# Shaping a minibinder against FliT

The target is the flagellar protein FliT from Pseudoalteromonas phenolica.

Target sequence: MIVSMQDNLAKITHDLTLLDSLCNKGELEEATELFLKIDSDIKKIANSVDPGVDEELRLALFDVYNQFTLTLQKLHTLKKDVGNKLREYISSKKKLKAYNDI

Starting binder: MSILEKVMEMLTGKKGLPDDSAEYEEIIEKLEEYVEESSDELSETLKSAKRSLIEEAKEYLKEGNFFKVRMAANDILTLAVF

Backbone model:
Amino acid sequence: MIVSMQDNLAKITHDLTLLDSLCNKGELEEATELFLKIDSDIKKIANSVDPGVDEELRLALFDVYNQFTLTLQKLHTLKKDVGNKLREYISSKKKLKAYNDI
Amino acid sequence: MSILEKVMEMLTGKKGLPDDSAEYEEIIEKLEEYVEESSDELSETLKSAKRSLIEEAKEYLKEGNFFKVRMAANDILTLAVF
Repeated sequence: MIVSMQDNLAKITHDLTLLDSLCNKGELEEATELFLKIDSDIKKIANSVDPGVDEELRLALFDVYNQFTLTLQKLHTLKKDVGNKLREYISSKKKLKAYNDI
Repeated sequence: MSILEKVMEMLTGKKGLPDDSAEYEEIIEKLEEYVEESSDELSETLKSAKRSLIEEAKEYLKEGNFFKVRMAANDILTLAVF
């Protein structure tokens, strides 16, 4: 159990590193897909964890969840930034169109 | 700054990771404020799900289970982001 659980945590930690890289590159679609996969994997572990079994394991899960929240914050910012840029582009197009209609 | 962005900052430890009941209570209060101020009328099922997660978080807080509080909070944030 402990060895298998540590293997699962190591895999999630690796995927979190990959997710962070995808967010930094602005690969929103791939980052979203990986985020949802990691969310599912964490919940599988959380559903199988017996509270108070191992303090080291509990602290490791808490650290994983902190990293996961950090990437959610990056994803939120990235989605917001893409939306703002699209609104700015549309606004610029409207101004250019209005100018040309004069 | 949005309430959601404030909660994300509180959870990510920019001011030190939340580690006591009072800090998690404040996080829950901020999330509850977000859920109740939301005017997403097309998503009554979604608003109801977020309210249920708030109630779960409050129960976990009473138990002192900060990990489960954090998990419920992240579920609310995930629903809000996606």

Every structure and binding effect here is a computed prediction, with nothing measured at the bench.

## Along the binder's fourth helix

The binder's Val81 rests against the target's Leu72 and His76, with a backbone hydrogen bond to Lys79. Does Val81→Ile reduce predicted affinity? No, it leaves it about as is, and the starting design remains the parent. Isoleucine keeps the same contacts, so its extra carbon seems to add little.

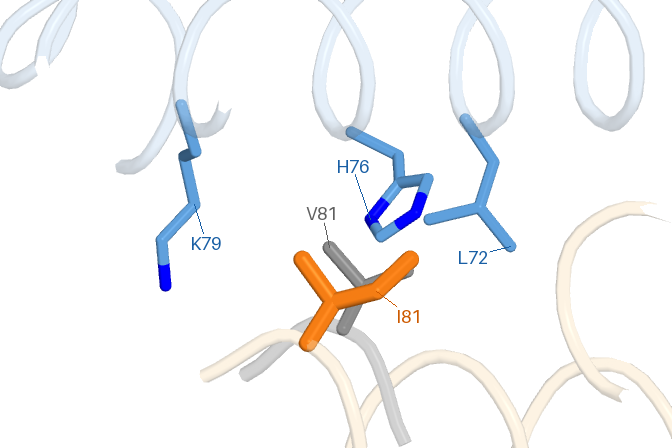
Val81→Ile beside target Leu72, His76 and Lys79, with the old side chain gray, the new one orange and the target's residues blue. Dashes in these pictures mark polar contacts in a single prediction; some don't hold up in repeat predictions, and the text doesn't count them.

At the same spot, would you expect Val81→His to loosen the modelled hold? Yes, it loosens. The mutant cannot be placed reliably, but a polar ring probably suits target Leu72 less than valine or isoleucine does.

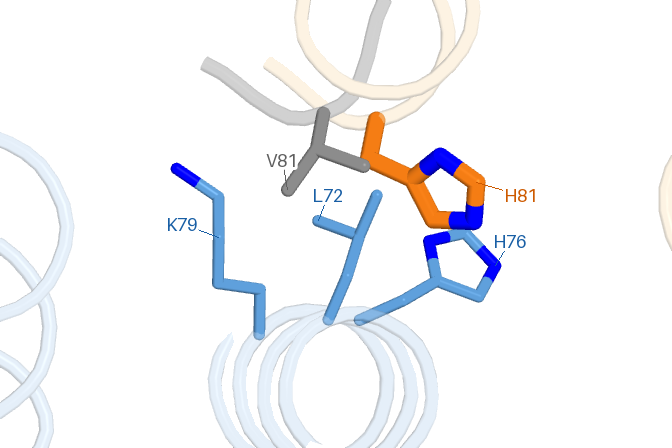
Val81→His near target Leu72, His76 and Lys79.

The binder's Phe67 nestles among target Ala46, Leu61, Phe62 and Tyr65. Suppose someone claims Phe67→His makes a better predicted binder: do you agree? Best to disagree, since it comes out far worse. Its position on FliT is uncertain; this largely hydrophobic pocket likely needs a nonpolar ring.

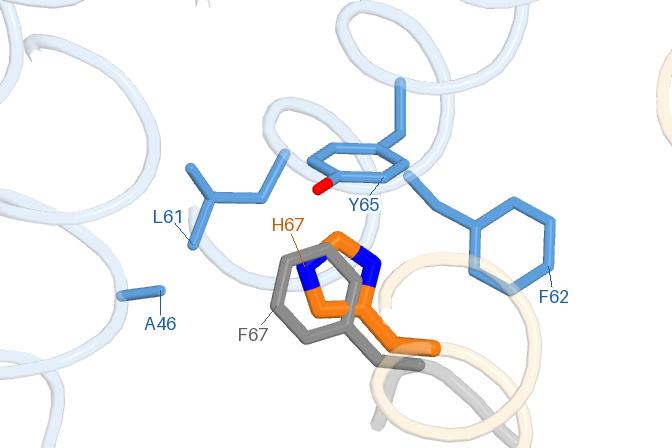
Phe67→His laid onto the parent's pose, with target Ala46, Leu61, Phe62 and Tyr65.

The binder's Leu77 touches target Leu72. Is Leu77→Tyr bad news for predicted binding? Yes, it is. No dependable arrangement emerges, and the bulky, hydroxyl-tipped ring may fit poorly where two leucines met.

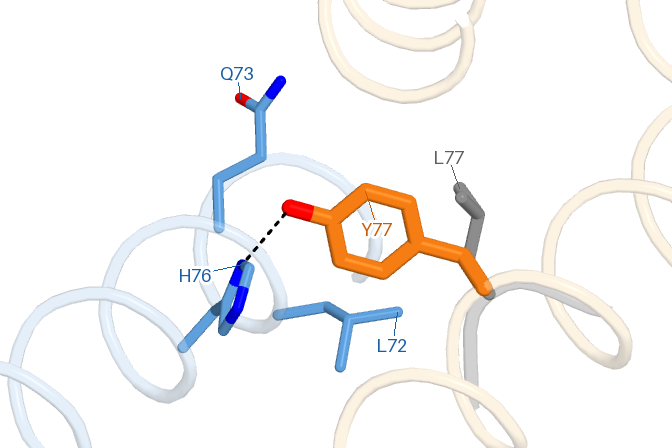
Leu77→Tyr near target Leu72, Gln73 and His76.

## Around the target's Leu72

On the binder's first helix, Met8 lies against target Leu72, Gln73 and His76, and Leu11 against Thr69. Does Met8→Leu + Leu11→Ile reduce computed affinity? Yes, sharply, and the binding geometry becomes unclear. Both changes stay hydrophobic but alter branching, which suggests that shape matters, though neither can be blamed individually.

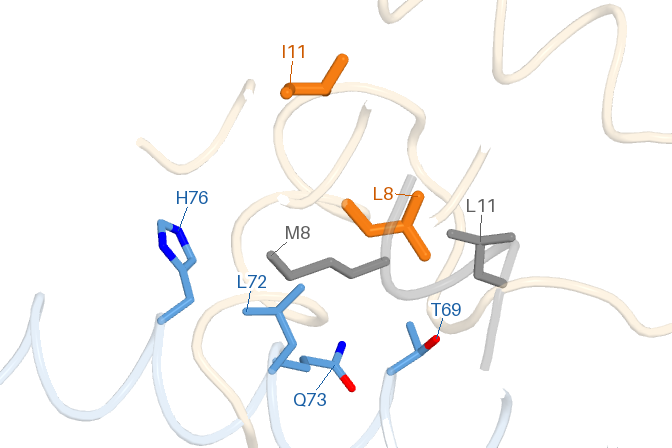
Met8→Leu + Leu11→Ile laid onto the parent's pose, with target Thr69, Leu72, Gln73 and His76.

The binder's Thr78 contacts target Phe35. Would you expect Thr78→Trp to weaken the predicted grip? Yes, it weakens it. There is no trustworthy structure to inspect, but the large, rigid indole may be hard to accommodate.

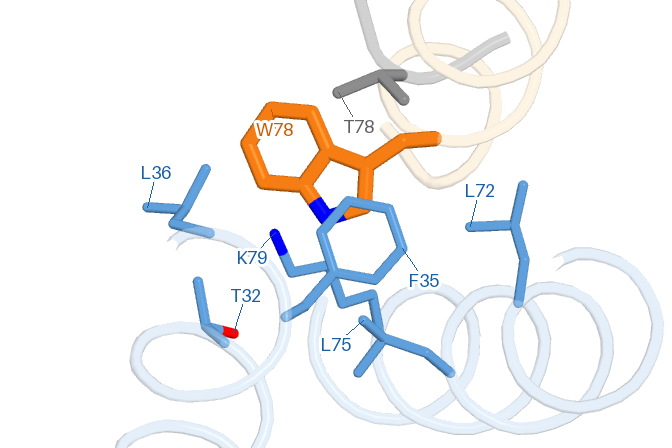
Thr78→Trp among target Thr32, Phe35, Leu36, Leu72, Leu75 and Lys79.

## From the target's Phe62 to Thr69

The binder's Phe66 only grazes target Phe62. Would you agree that Phe66→Met beats the parent in the predictions? You should: it does better and becomes the new parent. Methionine also just brushes Phe62, so local contacts don't explain the gain. Elsewhere, binder Glu5 gains a hydrogen bond to target His76 and binder Pro18 meets Phe62, perhaps reflecting a small shift in seating.

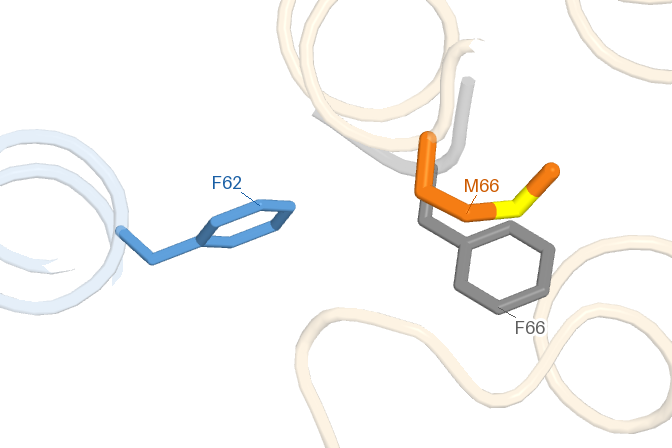
Phe66→Met beside target Phe62.

In this parent, binder Arg70 leans on target Phe62 and Tyr65 and hydrogen-bonds to Asn66, Thr69 and the Tyr65 backbone. Is Arg70→Leu bad news for modelled binding? Yes, binding suffers. Leucine keeps the aromatic neighbors but cannot make those hydrogen bonds. New contacts from binder Asn74 to target Thr69 and binder Phe82 to target Lys79 apparently don't compensate.

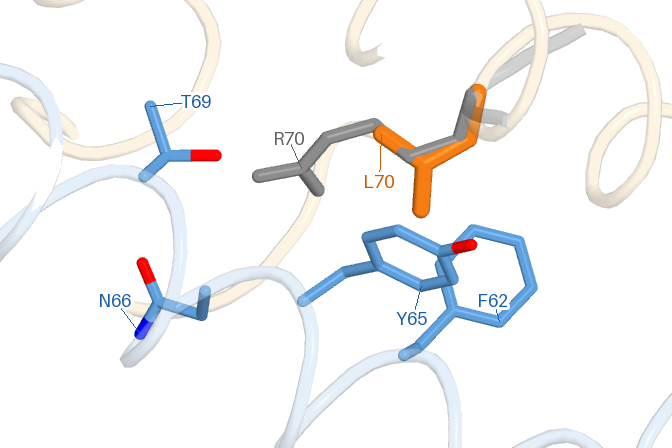
Arg70→Leu with target Phe62, Tyr65, Asn66 and Thr69.

Back on the first helix, Leu11 touches target Thr69. Does Leu11→Tyr lower predicted affinity? Yes, by a lot. The mutant finds no convincing placement, possibly because tyrosine is too large for the space beside Thr69.

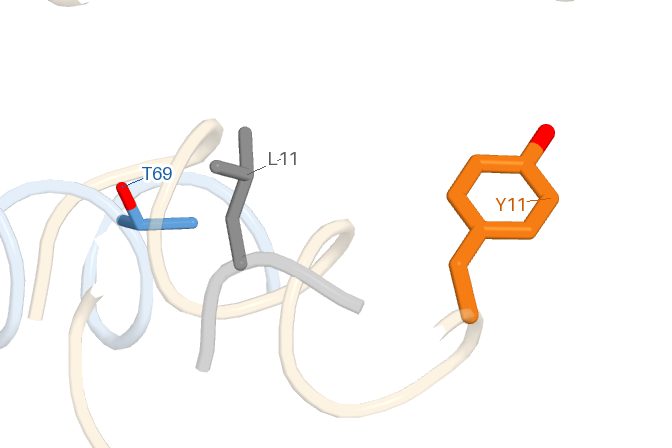
Leu11→Tyr laid onto the parent's pose, with target Thr69.

## The fourth helix and its neighbors

Binder Phe67 now touches target Pro51 along with Ala46, Leu61, Phe62 and Tyr65, while binder Val81 retains Leu72, His76 and Lys79. Would you expect Phe67→Tyr + Val81→Ala to loosen the computed hold? Yes, it loosens greatly, leaving the complex ill-defined. A hydroxyl in the hydrophobic pocket could be costly, as could a smaller side chain at 81; this pair can't tell us which.

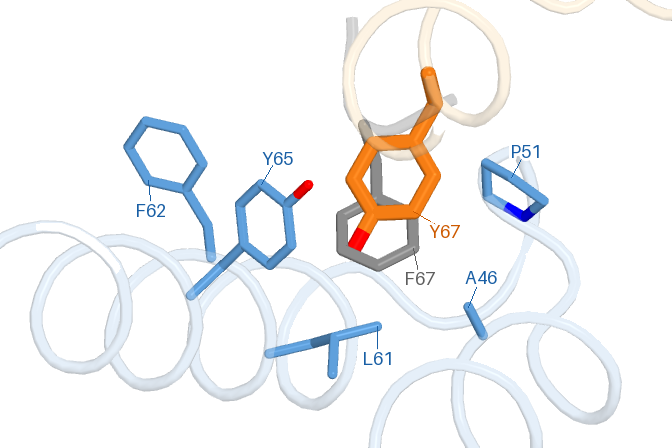
Phe67→Tyr among target Ala46, Pro51, Leu61, Phe62 and Tyr65.

Binder Leu77 still sits against target Leu72. Is it fair to claim that Leu77→His improves predicted binding? No, it is far worse, with no reliable docking arrangement. Taken with tyrosine, this suggests that rings with polar groups are poor substitutes for leucine here.

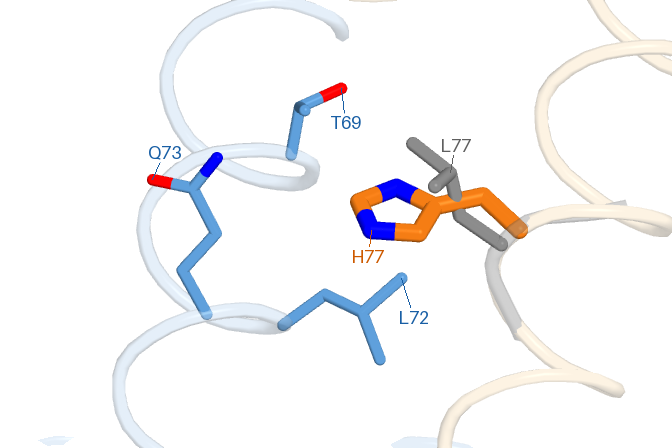
Leu77→His near target Thr69, Leu72 and Gln73.

Binder Thr12 contacts target Thr69, Leu70 and Gln73, and binder Arg70 has its aromatic contacts and hydrogen bonds. Is Thr12→Ser + Arg70→His bad news in the predictions? Yes, the mutant does worse. Serine scarcely reaches Thr69 and Leu70, while histidine keeps Phe62 and Tyr65 but loses the hydrogen bonds. The binder's Glu5 bond to His76 and Pro18 contact also go, although its Phe82 picks up target Lys79. Either change could be responsible, but the lost arginine bonds echo Arg70→Leu.

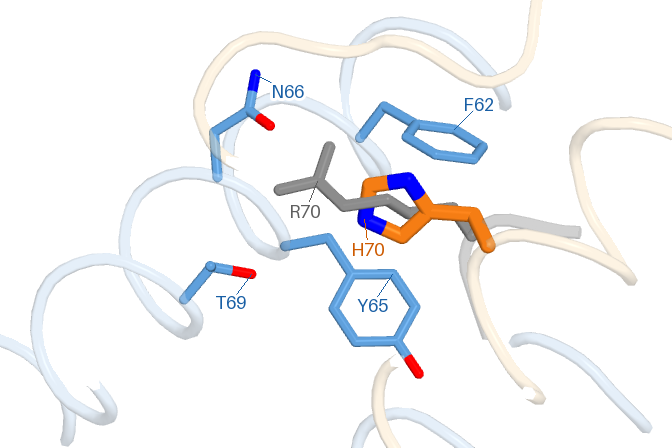
Arg70→His with target Phe62, Tyr65, Asn66 and Thr69.

## The loop after the first helix

The binder's Pro18 rests on target Phe62. Does Pro18→Ala reduce predicted affinity? No, it raises it, and this mutant becomes the parent, carrying Met66 along. Alanine keeps the Phe62 contact and adds a backbone hydrogen bond to target Arg58. Removing proline's ring may let the loop settle into position for that bond.

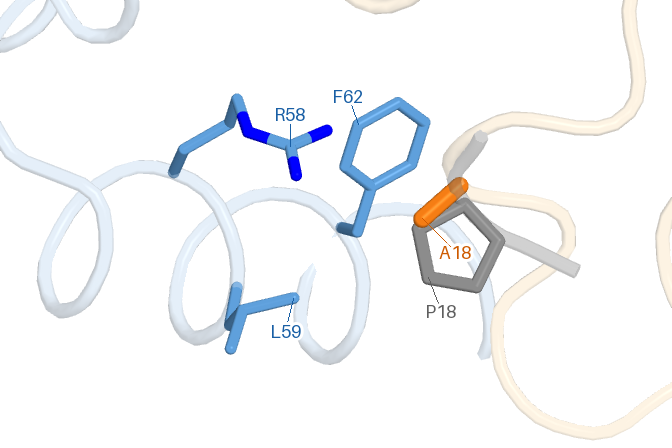
Pro18→Ala near target Arg58, Leu59 and Phe62.

With Ala18 making both contacts, would you expect Ala18→Ser to loosen the modelled hold? Yes, it loosens. The Arg58 bond disappears, Phe62 is only skimmed, and binder Leu11 leaves target Thr69. Binder Asp19 also moves away from the like-charged target Glu55, apparently too little relief. A hydroxyl so near the backbone may suit Phe62 poorly or shift the loop.

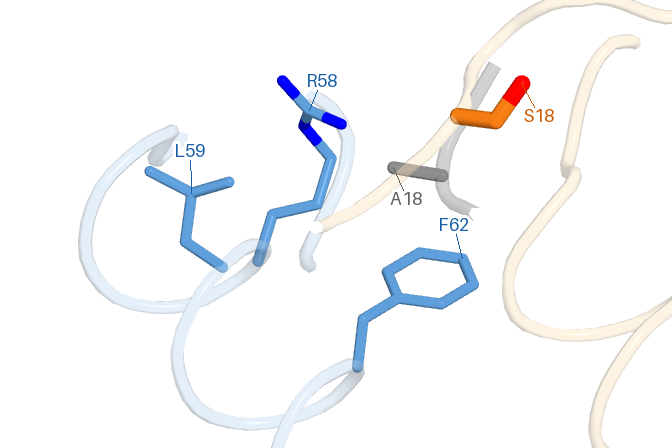
Ala18→Ser near target Arg58, Leu59 and Phe62.

Starting again from Ala18, the claim is that Ala18→Glu makes a better predicted binder. Agree or disagree? Disagree; it's about equal, so alanine stays. Glutamate preserves the Arg58 bond and Phe62 contact and also reaches target Leu59. Polarity alone is thus unlikely to be serine's problem: glutamate's carbon stem may supply the nonpolar surface.

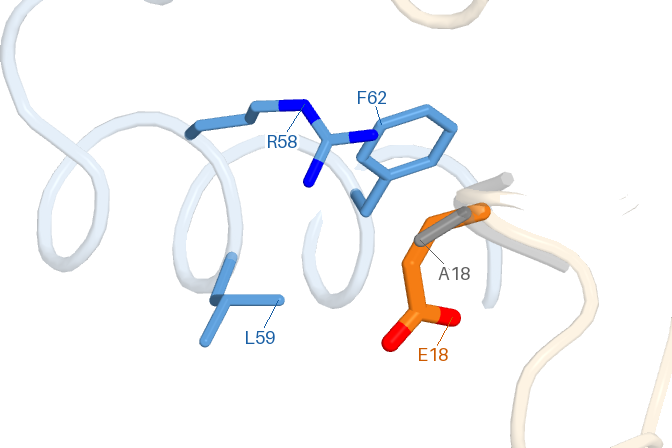
Ala18→Glu near target Arg58, Leu59 and Phe62.

## Around the target's Phe35

Binder Thr78 touches target Phe35, and the terminal Phe82 lies against Thr32, Phe35 and Leu75. Is Thr78→Met + Phe82→Leu bad news for predicted binding? No, it's very good news, and both changes are kept. Met78 reaches target Asp39 and Phe68. Leu82 contacts Thr32, Phe35, Leu36 and Leu72, with a backbone hydrogen bond to Lys79. Meanwhile, binder Leu11 and Leu77 lose their contacts, and binder Asn74 loses a hydrogen bond to Asp39. Flexible methionine may fit where tryptophan could not, and leucine may nest better than a flat ring, but the credit belongs to the pair.

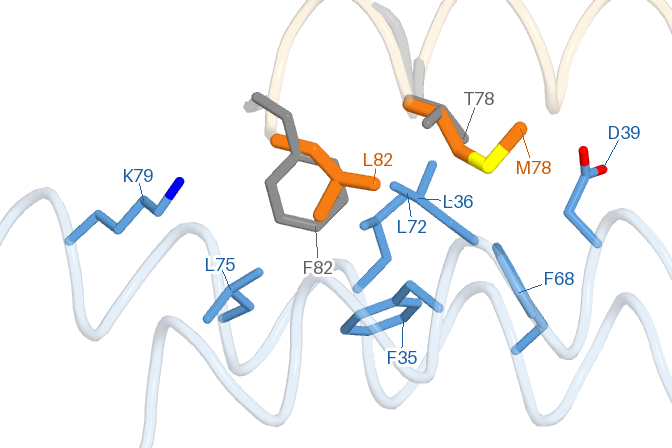
Thr78→Met + Phe82→Leu among target Phe35, Leu36, Asp39, Phe68, Leu72, Leu75 and Lys79.

## What FliT wants from a binder

The best design combines Pro18→Ala + Phe66→Met + Thr78→Met + Phe82→Leu. It is predicted to bind far better than the start, with a confidently modelled interface.

Final binder: MSILEKVMEMLTGKKGLADDSAEYEEIIEKLEEYVEESSDELSETLKSAKRSLIEEAKEYLKEGNMFKVRMAANDILMLAVL

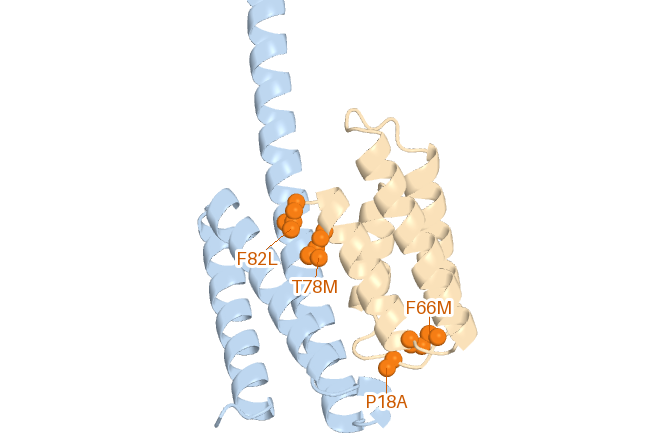
The final complex, with the target pale blue, the binder pale orange and side chains that differ from the start as orange spheres.

The predictions favor a fourth helix with well-fitted hydrophobic side chains: Phe67 in the pocket by target Leu61, Phe62 and Tyr65, valine or isoleucine at 81, and Met78 together with Leu82 across the patch around target Phe35, Phe68 and Leu72. At the binder's edge, they prefer methionine to phenylalanine at 66.

They also favor specific polar links. Binder Arg70 combines a long nonpolar stem with hydrogen bonds, and alanine or glutamate at 18 lets the backbone reach target Arg58. The final model has salt bridges from binder Glu5, Asp19 and Asp75 to target Lys80, Arg58 and Lys43, respectively, though none was tested directly. On the first helix, Met8 and Thr12 cover the surface around target Thr69 and were changed only alongside other residues.

The predictions argue against histidine at binder positions 67, 77 and 81, tyrosine at 11 and 77, tryptophan at 78, serine at 18, and giving up arginine's hydrogen bonds at 70.